# Swapping side chains on a minibinder for a 2Fe-2S protein

The target is a 2Fe-2S iron-sulfur cluster-binding protein from Bacillaceae.

Target sequence: MKKDASARKDSFPSAPIEKKKPQKRPMKSVRPDVKNQRIVLSQKGNKYYVQPEKGKVLLDAALKQSQDVDYKCRKGTCGKCAVTVESGKDWLMPPSEREQSRLKEQVNKGVRLACQAVTR

Starting binder sequence: SIELPRLERAEDIDALMEALSDIEELIEEGPEGQREVVRHYSVRNLRRARRNVRRWFRRNYRRLSRFNRRRVRDLIRDLRKLIRILRRLRRIFN

Every structure and binding change here comes from a computed prediction of the variant's interface, not from measurement.

## Step 1: Asp22→Lys/Arg70→Lys

With Asp22→Lys/Arg70→Lys, the binder is predicted to bind far worse. In the starting design, Asp22 on helix 1 forms a salt bridge with target Lys75, while Arg70 on helix 4 pairs with target Asp70, close to the like charge of target Lys44. The variant cannot be placed reliably. Facing Lys75 with another positive charge is a plausible cause, though neither swap is tested alone. The starting design stays.

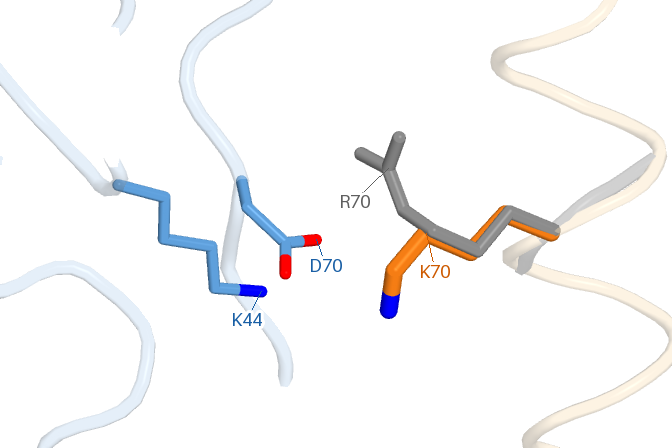
Arg70→Lys near target Lys44 and Asp70, with the variant overlaid on the earlier pose, the old side chain gray, the new one orange and target residues blue. These views use one predicted model apiece and draw its polar contacts as dashes; some don't hold up in repeat predictions, and the text doesn't count them.

## Step 2: Met17→Phe/Asp22→Glu/Phe67→His

Predicted affinity decreases sharply with Met17→Phe/Asp22→Glu/Phe67→His, and the swaps are dropped. Beforehand, binder Met17 on helix 1 rests against target Lys72, and binder Phe67 on helix 4 nestles among target Leu63, Asp68, Val69 and Tyr71. No dependable pose emerges afterward. Histidine may be too polar for that patch, or the longer Glu22 may meet target Lys75 poorly.

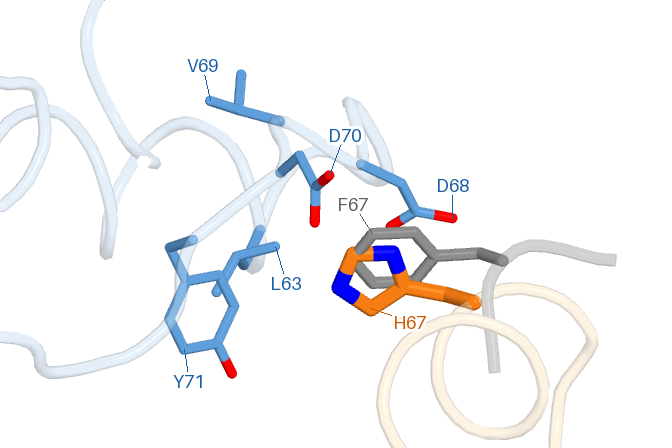
Phe67→His with target Leu63, Asp68, Val69, Asp70 and Tyr71.

## Step 3: Glu18→Ser/Arg77→Asp

Glu18→Ser/Arg77→Asp is expected to help. On helix 1, Glu18 lies against target Lys75, whereas the smaller serine only grazes target Lys72, Cys73 and Lys75. On helix 4, Arg77 sits near the positive target Lys80, and its replacement makes no lasting contact. Less crowding, less repulsion or both could explain the gain. Both swaps enter the best design so far.

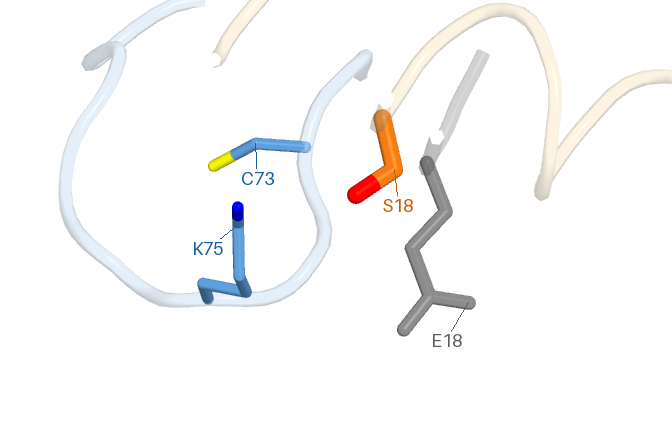
Glu18→Ser beside target Cys73 and Lys75.

## Step 4: Glu11→Gly/Ala49→Ser

The pair Glu11→Gly/Ala49→Ser is predicted to be harmful and is set aside. Neither position 11 on helix 1 nor position 49 on helix 3 touches the target consistently, before or after. Elsewhere, binder Arg70 is no longer close to target Lys44, which should if anything ease repulsion. The contacts do not explain this result.

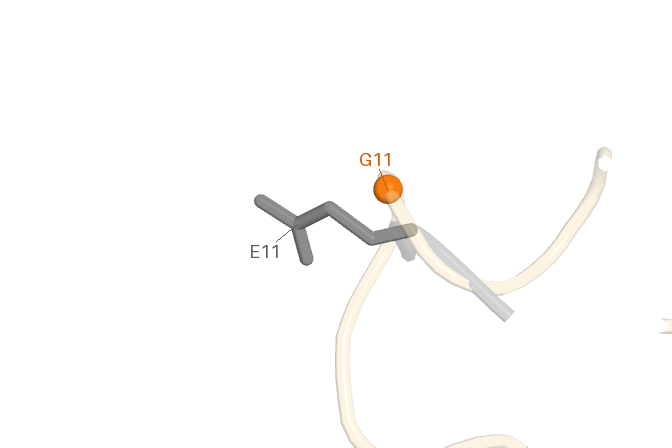
Glu11→Gly, with no target residue near enough to draw.

## Step 5: Met17→Trp/Phe67→Val

Met17→Trp/Phe67→Val is predicted to bind far worse than the best design so far, which stands. The variant's placement is too uncertain to read contacts from. Valine is hydrophobic but short, so it may fail to span the surface from target Leu63 to Tyr71 as phenylalanine does. Tryptophan may also be too bulky beside target Lys72.

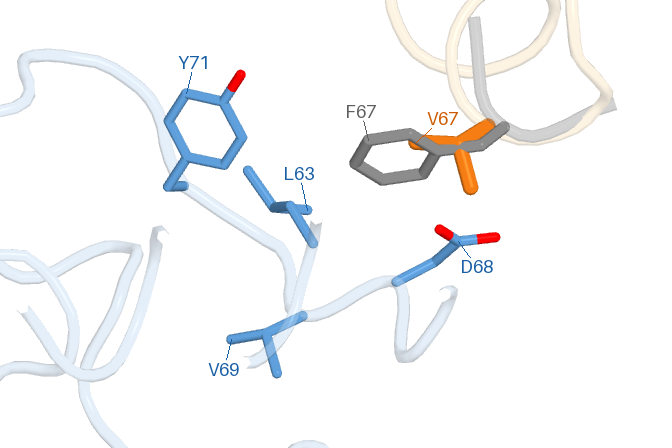
Phe67→Val overlaid on the earlier pose, with target Leu63, Asp68, Val69 and Tyr71.

## Step 6: Asp14→Glu/Phe67→His

A large decrease in predicted affinity follows Asp14→Glu/Phe67→His, so neither swap is kept. Asp14 on helix 1 packs against and hydrogen-bonds to target Tyr71, and forms a salt bridge with target Arg74. Glutamate retains the Tyr71 contacts but loses the bridge.

Binder His67 touches target Asp68 and Asp70, giving up Leu63, Val69 and Tyr71. The pose shifts, and a new hydrogen bond from binder Arg71 to the backbone of target Tyr71 apparently cannot compensate. Preserving a charge or a ring does not guarantee preserving its contacts.

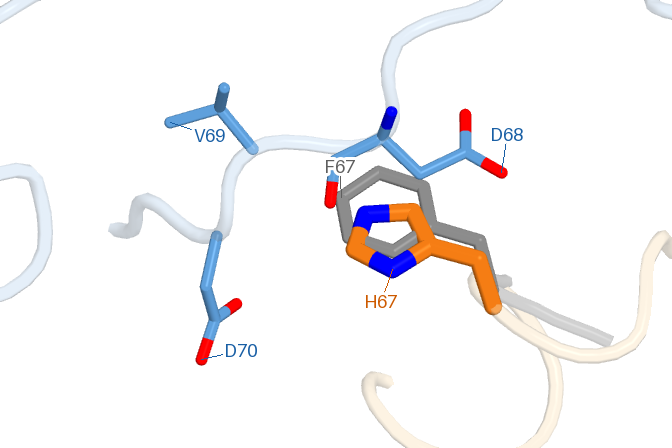
Phe67→His near target Asp68, Val69 and Asp70, with the old binder overlaid on the new pose.

## Step 7: Phe67→Leu/Arg71→Asn

Phe67→Leu/Arg71→Asn is predicted to be strongly deleterious and is discarded. Both original helix 4 residues lean on target Tyr71, and Arg71 also hydrogen-bonds to it. In the variant the binder moves: Leu67 meets target Gln116 and Val118, and Asn71 hydrogen-bonds to that same glutamine. Binder Glu25 also loses its hydrogen bond to target Thr77. The original pair probably helps hold the binder in register.

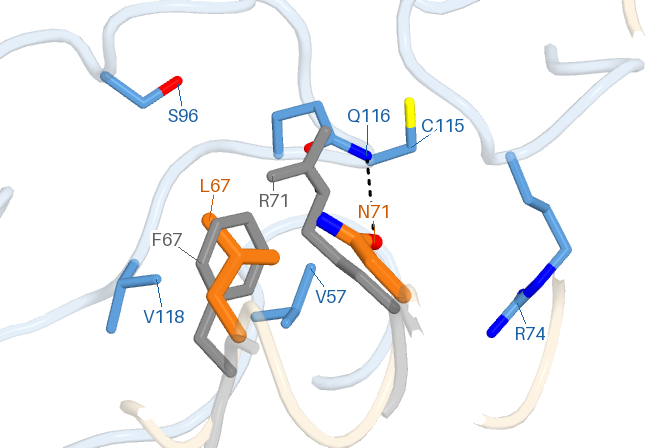
Phe67→Leu/Arg71→Asn with target residues including Gln116 and Val118, the old binder overlaid on the new pose.

## Step 8: Asp14→Glu/Phe67→Arg

Asp14→Glu/Phe67→Arg is expected to hurt badly, leaving the best design so far unchanged. No trustworthy arrangement of the complex is found. Arginine would bring a charge to the partly hydrophobic patch around target Leu63 and Val69, while Glu14 may again miss target Arg74.

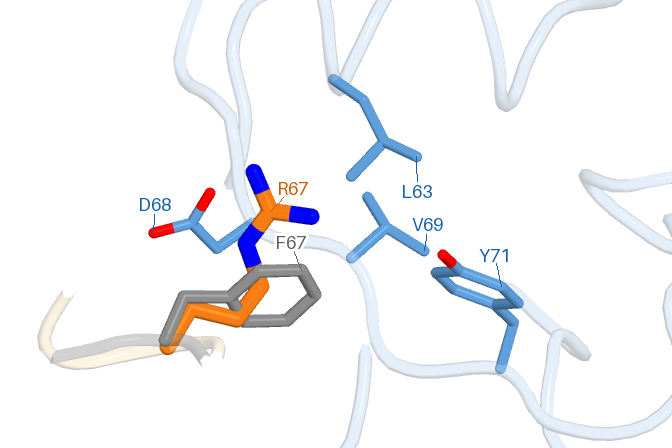
Phe67→Arg superimposed on the earlier pose, with target Leu63, Asp68, Val69 and Tyr71.

## Step 9: Glu25→Lys/Asp78→Ala

Predicted affinity falls steeply with Glu25→Lys/Asp78→Ala, which is not carried forward. Glu25 on helix 1 touches and hydrogen-bonds to target Thr77, and Asp78 on helix 4 forms a salt bridge with target Lys72. The variant has no reliable pose. Removing two acids and adding a lysine plausibly makes a poor match for this positively charged target loop.

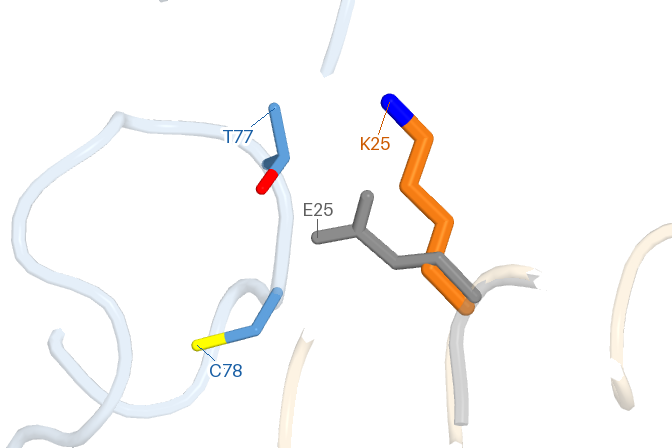
Glu25→Lys overlaid on the earlier pose, with target Thr77 and Cys78.

## Step 10: Ser21→Ala/Glu29→Lys

The variant Ser21→Ala/Glu29→Lys is predicted to bind better and becomes the best design so far. On helix 1, Ser21 contacts target Cys73, while alanine fits against both Cys73 and Lys72. Binder position 29 has no persistent contact either way, and binder Glu25 loses its hydrogen bond to target Thr77. A small nonpolar group may suit position 21 better than a hydroxyl, although an indirect contribution from Lys29 cannot be excluded.

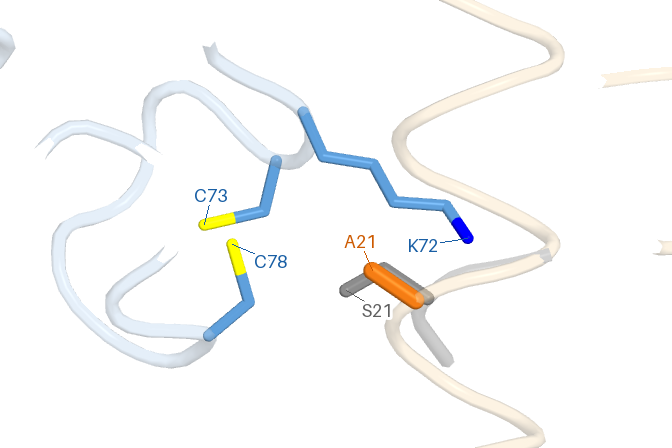
Ser21→Ala beside target Lys72, Cys73 and Cys78.

## Step 11: Leu20→Met/Asp78→Ser

Leu20→Met/Asp78→Ser is predicted to be very harmful and is dropped. Position 20 on helix 1 only brushes target Lys72 with either side chain. Ser78 also just skims that lysine, where Asp78 forms a salt bridge. A hydrogen bond that binder Ser18 makes to target Lys75 in the best design so far disappears too. Together with step 9, this points toward a need for the charge at position 78, though neither step isolates it.

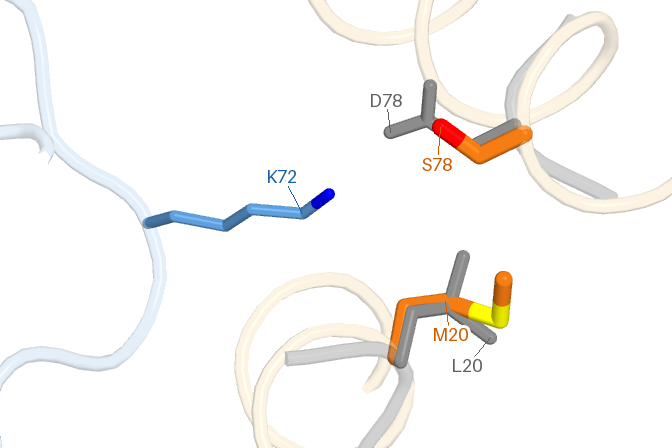
Leu20→Met/Asp78→Ser around target Lys72.

## Step 12: Ser18→Met/Ala21→Gln

With Ser18→Met/Ala21→Gln, predicted affinity decreases greatly, so serine and alanine stay. Both small residues sit against target Cys73, with Ser18 also bonding to target Lys75 and Ala21 touching target Lys72. The variant cannot be positioned with confidence. Longer side chains may prevent helix 1 from approaching the loop closely.

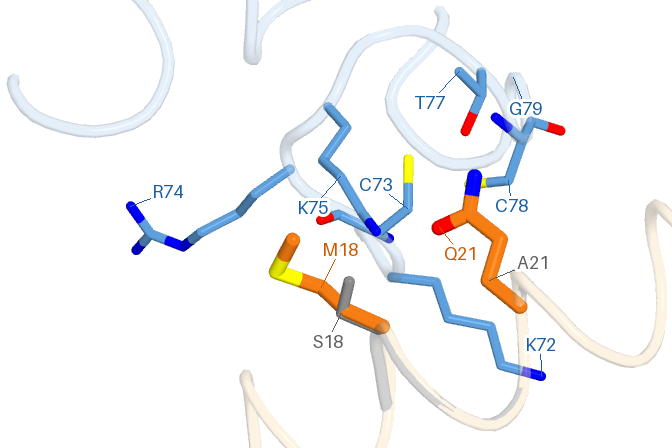
Ser18→Met/Ala21→Gln overlaid on the earlier pose, with target residues including Lys72, Cys73 and Lys75.

## Step 13: Asp22→Glu/Phe67→Glu

Asp22→Glu/Phe67→Glu is predicted to bind much worse and is rejected. Its contacts are uncertain, but Glu67 would replace aromatic packing against target Leu63 and Tyr71 with a negative charge beside target Asp68. Lengthening binder Asp22 could also disturb its bridge to target Lys75, although that swap, as in step 2, is entangled with the loss of Phe67.

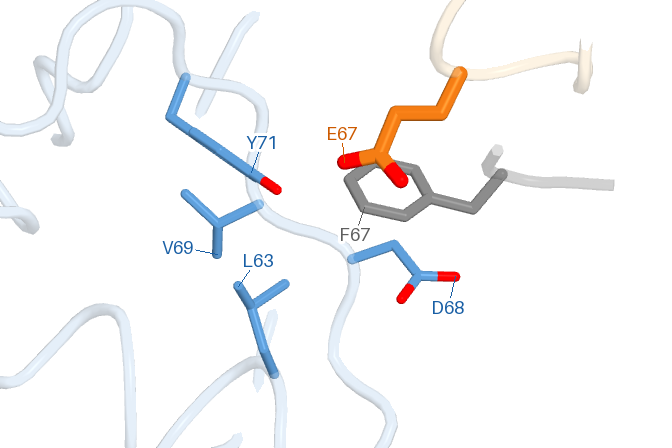
Phe67→Glu with target Leu63, Asp68, Val69 and Tyr71.

## Step 14: Ser18→Tyr/Glu25→Asp

The swaps Ser18→Tyr/Glu25→Asp are expected to hurt considerably and are not kept. No convincing pose results. Binder Glu25 has only a glancing contact with target Thr77 by now, so suspicion falls more on tyrosine, whose ring may not fit where serine meets target Cys73 and Lys75.

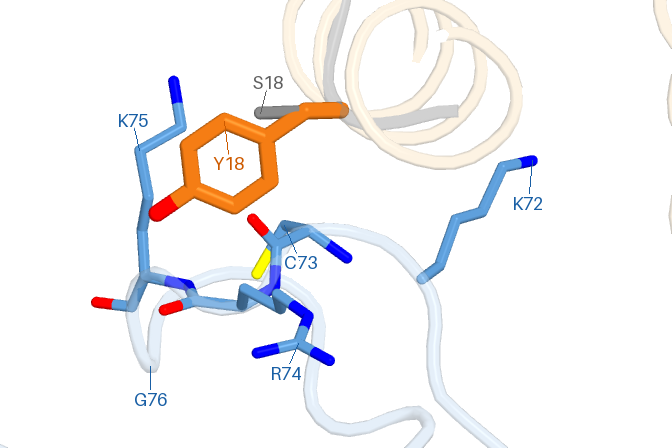
Ser18→Tyr superimposed on the earlier pose, with target Lys72 through Gly76.

## Step 15: Ala21→Ile/Glu24→Arg

Ala21→Ile/Glu24→Arg is predicted to be highly deleterious, and the best design so far stands. Glu24 on helix 1 forms a salt bridge with target Lys72, which arginine would tend to repel. Branched isoleucine may meanwhile crowd alanine's spot against target Lys72 and Cys73. Without a reliable pose, both explanations remain inferences.

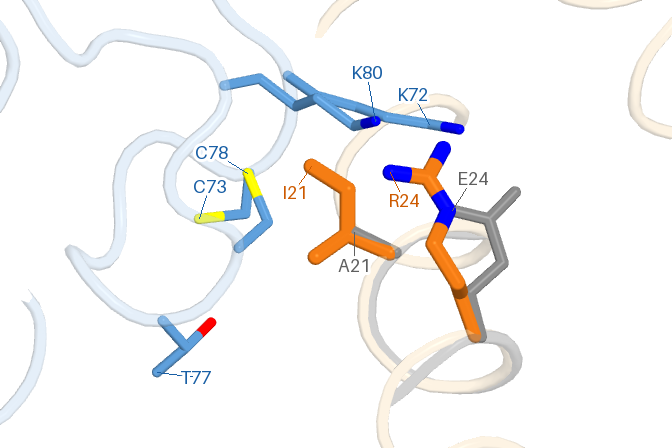
Ala21→Ile/Glu24→Arg overlaid on the earlier pose, with target residues including Lys72, Cys73 and Lys80.

## Step 16: Met17→His/Ala21→Ser/Phe67→His

Much lower affinity is predicted for Met17→His/Ala21→Ser/Phe67→His, and all three swaps are dropped. His17 keeps methionine's packing against target Lys72 and adds a hydrogen bond to it. Ser21, however, retains target Cys73 while losing Lys72, and His67 retains target Asp68 while losing Leu63 and Tyr71. The added polar contact seems a poor trade for the lost packing.

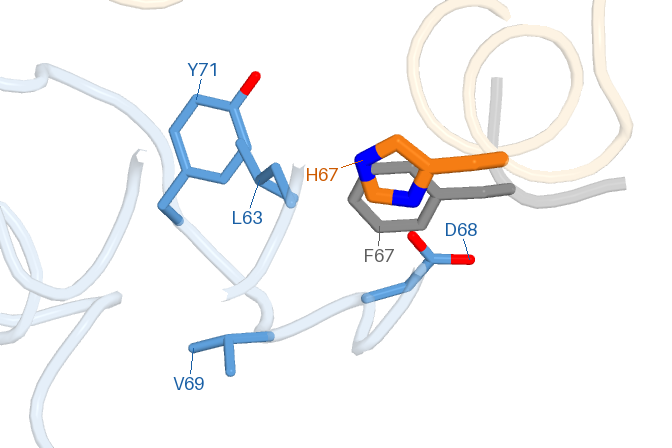
Phe67→His beside target Leu63, Asp68, Val69 and Tyr71.

## Step 17: Ser18→Tyr/Ala21→Asp

A binder carrying Ser18→Tyr/Ala21→Asp is predicted to bind far worse and is not adopted. As in step 12, both small residues facing target Cys73 grow, and the pose becomes uncertain. Aspartate might look attractive near target Lys72, but burying a charge in a tight space is costly, and tyrosine may be an obstacle in its own right.

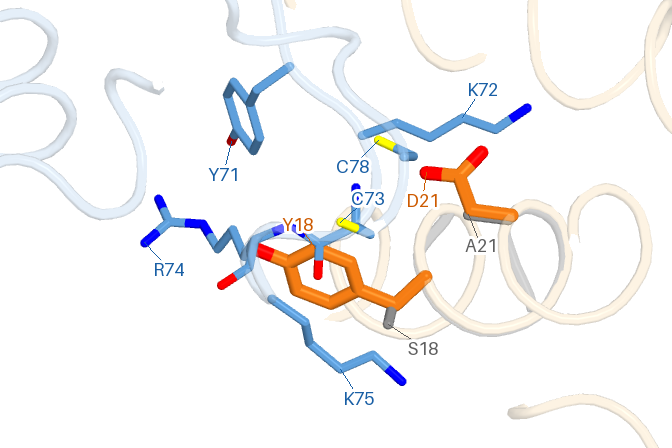
Ser18→Tyr/Ala21→Asp overlaid on the earlier pose, with target Tyr71 through Lys75 and Cys78.

## Step 18: Ser18→Lys/Glu24→Met

Predicted affinity drops sharply with Ser18→Lys/Glu24→Met, so neither swap stays. The variant finds no well-defined placement. Lysine would put a long, positive side chain where serine hydrogen-bonds to target Lys75, and methionine cannot reproduce the salt bridge from binder Glu24 to target Lys72. Either could contribute.

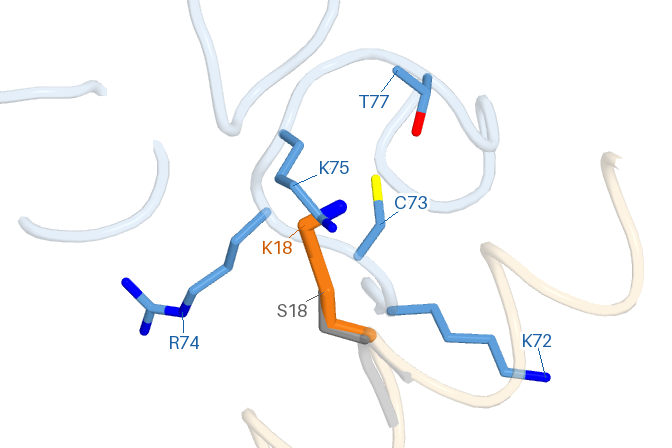
Ser18→Lys superimposed on the earlier pose, with target Lys72 through Lys75 and Thr77.

## Step 19: Glu11→Gly/Met17→Phe/Ala49→Ser

Glu11→Gly/Met17→Phe/Ala49→Ser is predicted to be beneficial, and all three swaps are kept. Phe17 lies against target Lys72 as methionine does, while Gly11 and Ser49 make no stable target contact. The pose shifts: binder Ser18 gains a backbone hydrogen bond with target Lys75, and target Lys72 loses its packing with binder Ala21 and its salt bridge with binder Glu24.

Phenylalanine is a plausible source of the gain, since a flat ring suits lysine's hydrocarbon stem and the other two swaps are predicted to hurt in step 4. That step uses an earlier design, however, so the comparison does not isolate it. The result also suggests that the loss in step 2 owes more to the swaps accompanying Phe17.

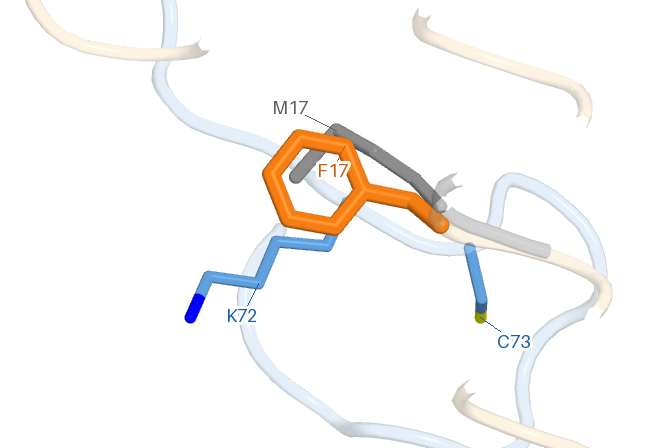
Met17→Phe near target Lys72 and Cys73, with the old binder overlaid on the new pose.

## The resulting design

The overall best design comes from step 19 and carries Glu11→Gly/Met17→Phe/Glu18→Ser/Ser21→Ala/Glu29→Lys/Ala49→Ser/Arg77→Asp. It is predicted to bind far better than the starting design, with a confidently modelled interface.

Final binder sequence: SIELPRLERAGDIDALFSALADIEELIEKGPEGQREVVRHYSVRNLRRSRRNVRRWFRRNYRRLSRFNRRRVRDLIDDLRKLIRILRRLRRIFN

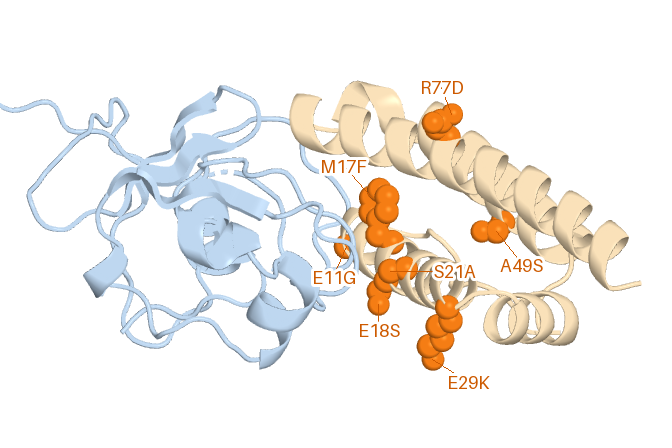
The whole final complex, with the target pale blue, the binder pale orange and side chains that differ from the start as orange spheres.

## What this target wants from a binder

The predictions favor helices 1 and 4 fitted closely against the target loop from Asp68 to Thr77. On helix 4, they favor a nonpolar aromatic ring at position 67, covering target Leu63, Asp68, Val69 and Tyr71. Every variant with His, Val, Leu, Arg or Glu there is predicted to bind far worse, though each carries other swaps. Nearby, binder Arg70 pairs with target Asp70, and binder Arg71 holds target Tyr71.

They also favor acids facing the target's positive charges: binder Asp14 with target Arg74, Asp22 with target Lys75, Asp78 with target Lys72 and, in the final pose, Glu28 with target Arg102. Binder Glu25 rests against target Thr77. Not every bridge is essential, since the one from binder Glu24 is lost in an improving step.

On helix 1, the preferred pattern is a hydrophobic residue such as phenylalanine at 17, a small hydrogen-bonding serine at 18 and a compact alanine at 21. The predictions argue against bulk at 18 or 21, replacing Phe67, removing the charge of Asp78, and pointing positive side chains at the target's lysines.